A glutamate near the N-terminus of the target, an integrase catalytic region domain protein from Enterobacteriaceae, offered a binder two things at once: a charged side chain and a stretch of backbone available for strand pairing. The starting design, a nanobody (VHH), used both. Every structure and outcome described here was predicted by computation rather than measured.

Target sequence: MIKETVTMSHKELHRLQIIQESINRHITQEQAAARIGISIRQVKRLVQRYRNEGPSGLVSHRRVR

Starting nanobody: QVQLQESGGGLVQPGGSLRLSCAASGFTLDDYDMSWVRQAPGEGREWVSYIDKDNGIIYYARSVKGRFTIARDNVKNTLYLLMDSLKSDDTAVYYCARWGIDPERFVLELHWGQGTQVTVSS

Backbone model:
């Protein structure tokens, strides 16, 4: 059994949580866009990335130490 | 202590079927988001399916949609991946993954099993 942790920025955590709520149909994609502060087009891209890569797809490789 | 044990892999001909199992211990399966992830030699990891703990929404990667089925048996505390219409591109080590977010620590935590080899050969 292997354990991994991936550190998220505050922005990445906020974005991940909102995208999950949109996927779970708790909010609309329009509401998700407003909460994150991005366009609806960008929300659709994040949802697609989540679907293609899982939750790690929303965590940037540009992490700080 | 959290453990995940994958089984059910093997050698199969194209068009064949397999059922993978992931026995979970040290936690209750439906309290966590669960995924199947595969990795072919020399490739990155590919999330092939997941099931959401809160509402049971299921996702499949485009490459496997319509051919693979994720299922959860809470009595046996076991996650399954039913694979039909297997292709050579499905050859990989398949891992069961538990993941969760710790918002206080700002981390995504992943626990992986040891993996089970699936080989699809003509």
């Amino acid at each position: 059994m292997i354990k991994e942790t991936v550190t998220m920025s505050h922005k990445e955590l906020h974005r991940l949580q909102i995208i999950q709520e949109s996927i779970n149909r708790h909010i609309t994609q329009e509401q998700a866009a407003a909460r994150i502060g991005i366009s609806i087009r960008q929300v659709k891209r994040l949802v697609q990335r989540y679907r293609n890569e899982g939750p790690s797809g929303l965590v940037s490789h540009r992490r700080v130490r | 202590q959290v453990q995940l044990q994958e089984s059910g892999g093997g050698l199969v001909q194209p068009g064949g079927s397999l059922r993978l199992s992931c026995a979970a211990s040290g936690f209750t399966l439906d309290d966590y988001d669960m995924s199947w992830v595969r990795q072919a030699p020399g490739e990155g990891r590919e999330w092939v399916s997941y099931i959401d703990k809160d509402n049971g929404i299921i996702y499949y990667a485009r490459s496997v949609k319509g051919r693979f089925t994720i299922a959860r048996d809470n009595v046996k505390n076991t996650l399954y991946l039913l694979m039909d219409s297997l292709k050579s591109d499905d050859t990989a080590v398949y891992y069961c993954a538990r993941w969760g977010i710790d918002p206080e620590r700002f981390v995504l935590e992943l626990h992986w099993g040891q993996g089970t080899q699936v080989t699809v050969s003509s």

Residues are numbered sequentially along each chain, without an antibody scheme. That glutamate, target E4, formed a salt bridge with binder R45. Binder F106, L108 and L110 in CDR3, followed by framework W112, paired backbone to backbone with target M8, V6, E4 and I2. CDR2 lay against the target's helices, near N24 and R51. Each variant was compared with the parent, meaning the best design up to that point.

## Variant 1: D52->N and N55->T

In CDR2, D52 only grazed target N24, while N55 rested against it and hydrogen-bonded to its backbone. With both swapped, the variant ranked higher and became the parent.

Binder N52 now packed against target N24, and T55 just brushed target H26. Binder Y59 gained contact with target I23 but lost its hydrogen bond to the R51 backbone. A neutral amide may have suited the neighborhood of N24 better than an acid, though this pair alone could not separate the two swaps.

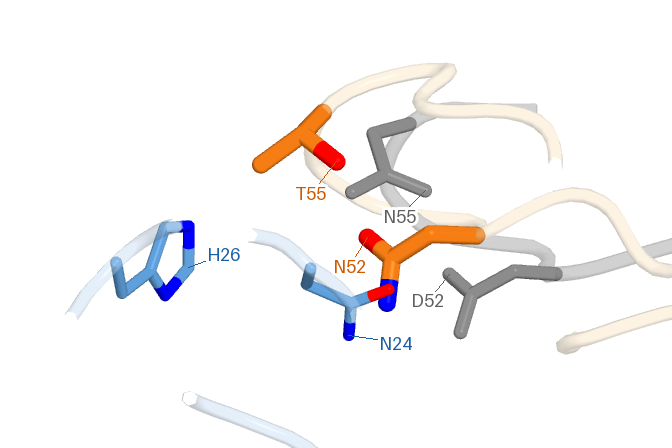
D52->N and N55->T near target N24 and H26, with old side chains gray, new ones orange and target residues blue. These views use one predicted model apiece and draw its polar contacts as dashes; only those that persist from model to model count as bonds in the text.

## Variant 2: Y59->E

The ring of Y59, in CDR2, lay against target I23 and R51. Swapping it for glutamate reduced predicted binding.

E59 formed a salt bridge with target R51 but did not reach I23, and binder W47 lost contact with target G54 and P55. An exposed charge pair competes with water, so it probably could not repay the lost aromatic packing.

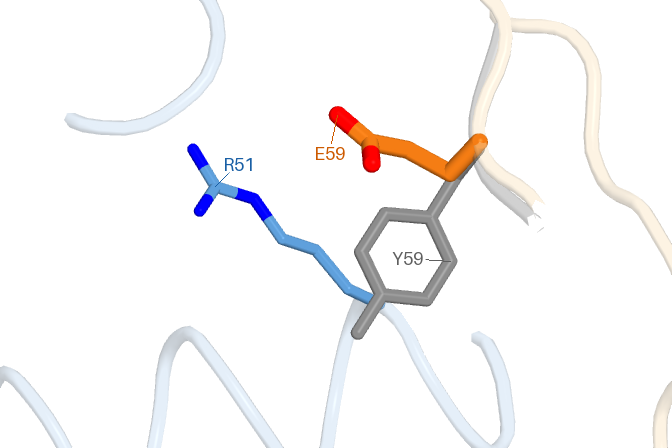
Y59->E beside target R51, with the old binder laid onto the new pose.

## Variant 3: Y59->D and H111->Q

Aspartate replaced the same tyrosine, while glutamine replaced CDR3's H111, which touched target M1 and K3. The result was inferior by the score.

Q111 kept both of the histidine's partners. D59 touched target R51 without a salt bridge and left I23 uncovered. Loss of the ring again seemed the likely cost, although Q111 could have contributed.

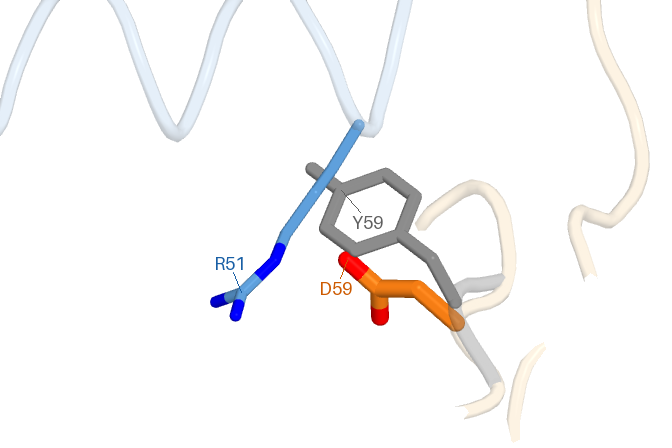
Y59->D beside target R51, with the old binder superimposed on the new pose.

## Variant 4: Y59->D and H111->W

This time Y59, the partner of target I23 and R51, became aspartate alongside a tryptophan in place of H111, next to target M1 and K3. The variant ranked lower, and the parent stayed.

W111 found no new partners, and D59 kept only target R51. Binder E109 gained a salt bridge to target K3, while binder N52 slipped off target N24. All three variants with an acid at 59 had fallen behind, suggesting that a broad ring suited this patch better than a complementary charge.

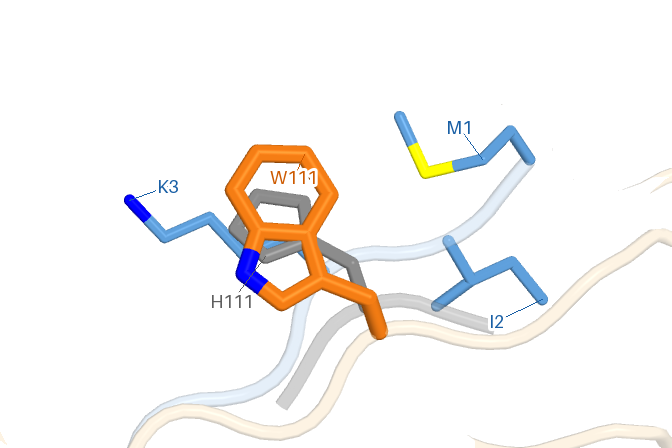
H111->W beside target M1, I2 and K3.

## Variant 5: N52->D

Binder N52, which packed against target N24, was returned to the original aspartate while T55 remained. Predicted binding was reduced, so the asparagine was kept.

D52 retained the packing and even added a hydrogen bond to target N24, so the contacts did not explain the result. Stripping water from a charged group may have cost more than the bond returned. This single swap did isolate a preference for asparagine over aspartate.

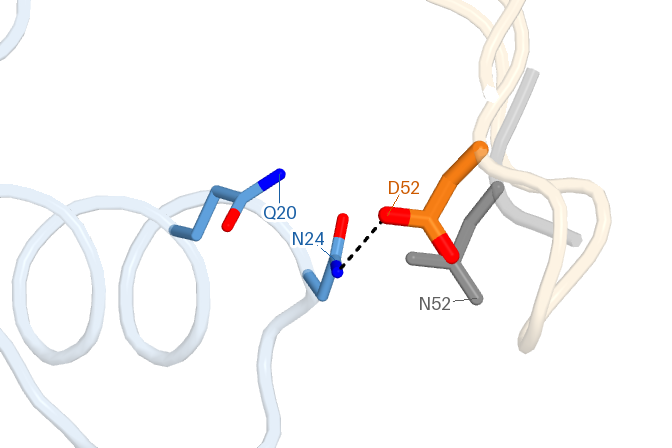
N52->D beside target Q20 and N24.

## Variant 6: F106->G and E109->D

In CDR3, F106 paired with the backbone of target M8 and laid its ring on H10 and L13, whereas E109 only skimmed target K3 and E4. The double swap ranked far lower.

The complex could not be modelled reliably, leaving no new contacts to interpret. Glycine removes the ring and loosens the backbone, which may have unsettled strand pairing in this parent, but the shorter acid could also have mattered.

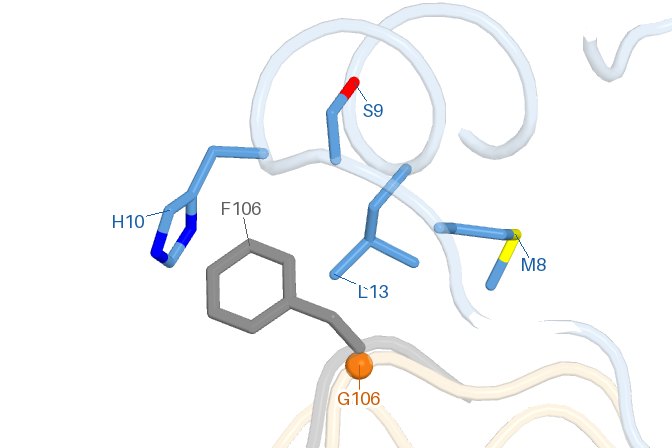
F106->G with target M8, S9, H10 and L13.

## Variant 7: V107->G

V107 sat within the pairing stretch of CDR3, against target T5. Its glycine variant was far inferior by the score and was dropped.

Again, no dependable binding geometry emerged. Valine's branched side chain favors an extended backbone, while glycine permits many shapes, so the swap plausibly cost both a contact and the strand's readiness to pair.

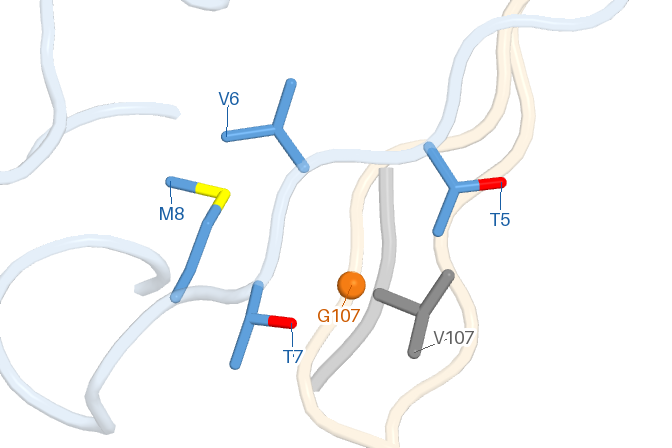
V107->G with target T5, V6, T7 and M8.

## Variant 8: W99->Q and L110->I

At the start of CDR3, W99 touched target Q20, Y50 and P55. Further along, L110 packed against target E4 and paired with its backbone. Predicted binding was improved, and both swaps were carried forward.

Q99 stayed against target P55 and added hydrogen bonds to the backbone of E53 and S56. I110 preserved the leucine's contacts, and binder E109 gained a salt bridge to target K3. Glutamine may have satisfied exposed backbone groups, and isoleucine may have steadied the strand, but neither was tested alone.

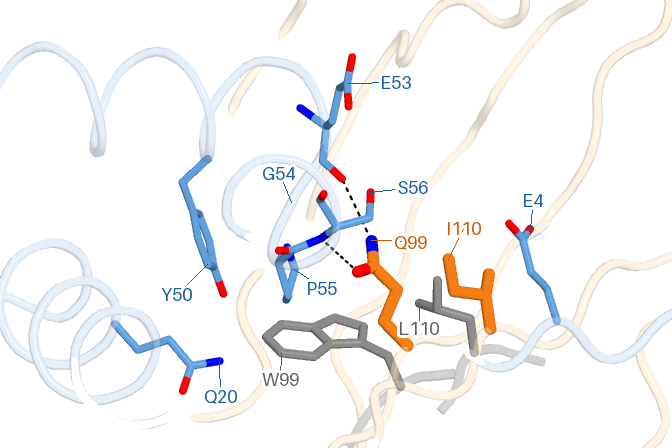
W99->Q and L110->I with target E4, Q20, Y50, E53, P55 and S56.

## Variant 9: I57->W and Q99->L

I57, in CDR2, had no consistent target contact in this parent, while Q99 bonded to the backbone of target E53 and S56 and touched P55. This variant ranked lower.

W57 reached target R51, but L99 made only glancing contact with target E53, G54 and P55. Leucine's side chain cannot form hydrogen bonds, and the added tryptophan packing apparently did not compensate.

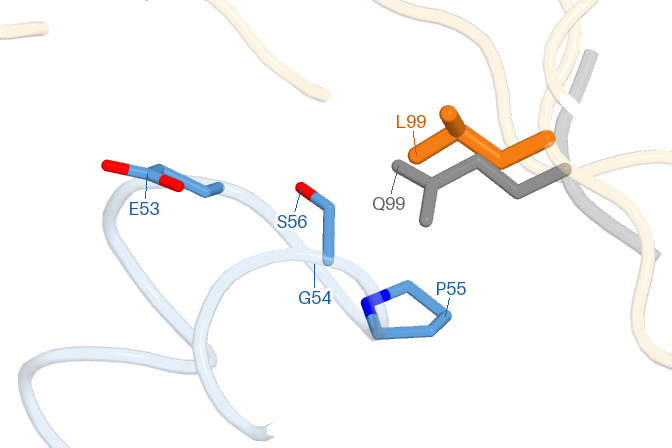
Q99->L beside target E53, G54, P55 and S56.

## Variant 10: F106->K and I110->Y

Both swaps fell in CDR3's pairing stretch, where F106 covered target H10 and L13 and I110 lay against target E4. Predicted binding was sharply reduced.

The backbone pairing survived, K106 touched the same residues as the ring had, and Y110 additionally reached target V6 and S56. However, binder Q99 lost its hydrogen bond to S56. The bulky tyrosine may have disturbed that bond, or lysine's charge may have sat poorly beside target L13.

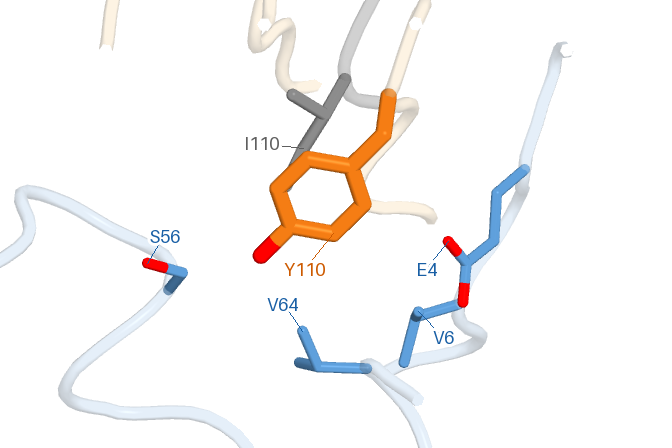
I110->Y with target E4, V6, S56 and V64.

## Variant 11: T55->L

In the current parent, CDR2's T55 rested on target N24. Leucine left predicted binding essentially unchanged, and threonine was retained.

L55 touched target R25 as well as N24, and binder Y59 gained a hydrogen bond to target N52. Extra hydrocarbon on such a polar patch probably had little to offer.

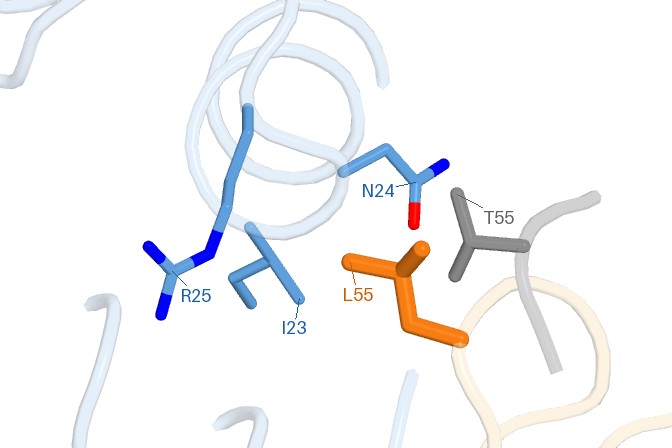
T55->L beside target I23, N24 and R25.

## Variant 12: F106->G and E109->D

The swaps of variant 6 recurred, now in a parent carrying Q99 and I110. Binder F106 still covered target H10 and L13, and E109 had a salt bridge to target K3. The variant ranked about level with the parent and was not adopted.

G106 lost the ring's contacts but kept the backbone bond to target M8. D109 held the salt bridge and added a hydrogen bond to target T5. The swaps from variant 8 had perhaps anchored CDR3 well enough to tolerate a pair that had been very costly before.

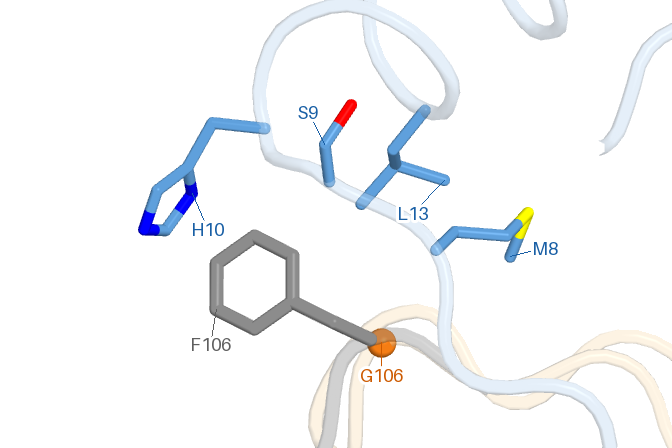
F106->G beside target M8, S9, H10 and L13.

## Variant 13: I101->V

CDR3's I101 packed against target L16. Valine, one carbon smaller, proved superior by the score and entered the parent.

V101 kept target L16 and also touched P55. The shorter side chain probably let the loop settle more closely between these two nonpolar residues.

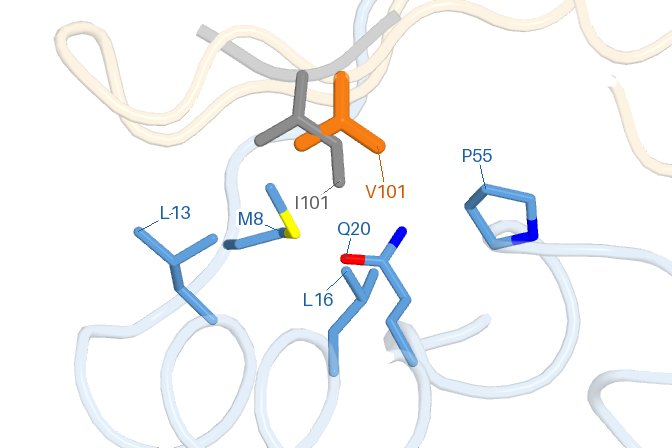
I101->V with target M8, L13, L16, Q20 and P55.

## Variant 14: Q99->W and P103->D

Binder Q99, bonded to the backbone of target E53 and S56, reverted to tryptophan, while P103, resting on target L13, became aspartate. Together they ranked far lower than the parent.

W99 packed on target Y50 and P55 without those hydrogen bonds, and binder V101 lost its contact with P55. D103 still touched target L13, but placed a charge beside it and removed proline's rigidity. Either swap could have accounted for the decline.

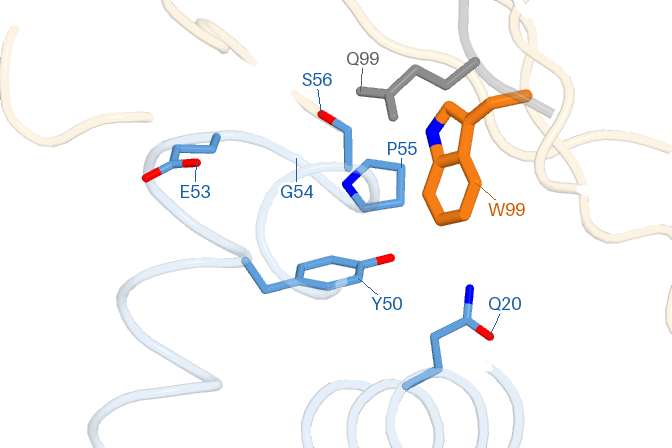
Q99->W with target Q20, Y50, E53, G54, P55 and S56.

## Variant 15: V101->Y and V107->M

Two CDR3 valines were enlarged: V101, against target L16 and P55, and V107, against target T5. By the score, the variant was greatly inferior.

Y101 kept its partners and added target M8 and L13, while M107 stayed on T5, so the contacts gave no clear explanation. Tyrosine may have crowded a space suited to valine, and methionine may have supported the strand less well.

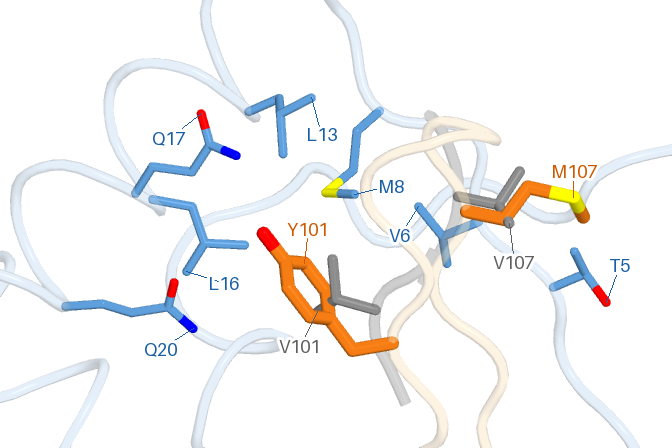
V101->Y and V107->M with target T5, V6, M8, L13 and L16.

## Variant 16: Q99->M and L108->M

Methionine replaced both Q99, the partner of the target backbone at E53 and S56, and L108, which paired with target V6 and packed against P55 and S56. Predicted binding was greatly reduced, and the parent stood.

M108 kept the leucine's contacts and added packing on target V6, whereas M99 merely touched P55. As in variants 9 and 14, the missing glutamine hydrogen bonds were a likely cause, though each case included a second swap.

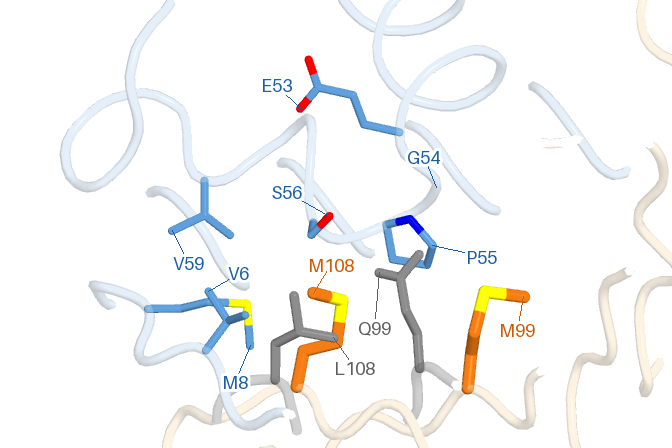
Q99->M and L108->M with target V6, M8, E53, P55 and S56.

## Variant 17: G100->E and E109->D

In CDR3, G100 made no lasting contact with the target, and E109 formed a salt bridge with target K3. The variant ranked higher and replaced the parent.

E100 also stayed clear of the target. D109 kept the salt bridge and added a hydrogen bond to target T5, as in variant 12. That bond may have helped, or replacing glycine may have stiffened the loop; the two effects were not separated.

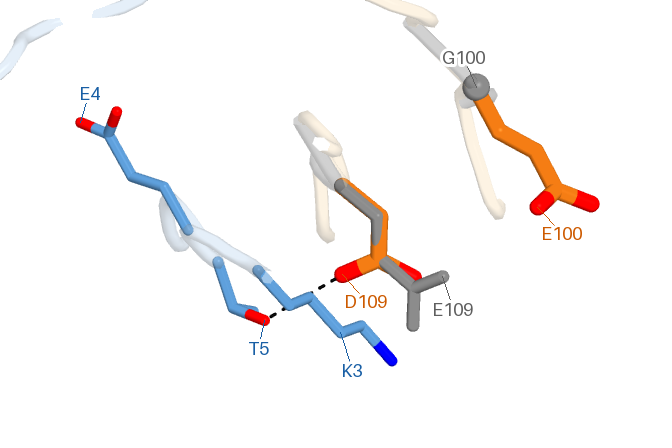
G100->E and E109->D with target K3, E4 and T5.

## What the target wanted

Variant 17 was the best design overall. It carried D52->N, N55->T, W99->Q, G100->E, I101->V, E109->D and L110->I, ranked far higher than the start, and had a confidently predicted interface.

Final nanobody: QVQLQESGGGLVQPGGSLRLSCAASGFTLDDYDMSWVRQAPGEGREWVSYINKDTGIIYYARSVKGRFTIARDNVKNTLYLLMDSLKSDDTAVYYCARQEVDPERFVLDIHWGQGTQVTVSS

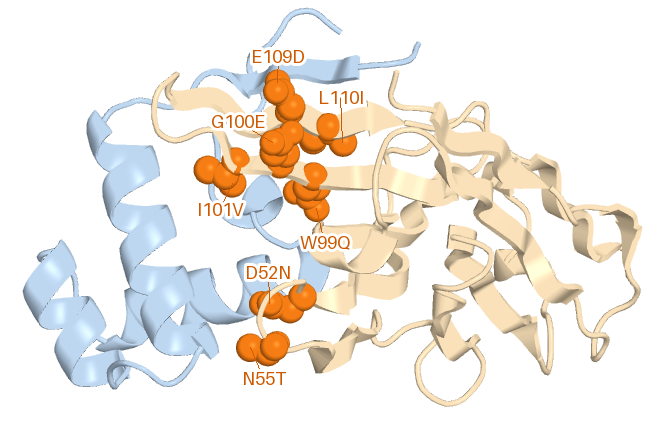
The final complex, with the target pale blue, the binder pale orange and side chains that differ from the start as orange spheres.

The predictions favored a binder strand running from 106 to 112, paired with the target's N-terminal segment. Its side chains included a ring at 106 over target H10 and L13, branched nonpolar residues at 107, 108 and 110, and a short acid at 109 for target K3 and T5. Framework R45 and W112 held the side chain of target E4.

Against the helices, the preferred designs had glutamine at 99 for the target backbone at E53 and S56, and a small valine at 101 between target L16 and P55. In CDR2, they had a neutral amide at 52 and tyrosine at 59 against target R51.

The predictions disfavored acids at binder positions 52 and 59 and glycine at 107. Less certainly, because the swaps came in pairs, they disfavored nonpolar residues at 99, charges beside target L13, and bulky rings at 101 or 110. Additional contacts alone were a poor guide: the models tended to favor side chains that matched the local space and polarity while preserving the backbone hydrogen bonds.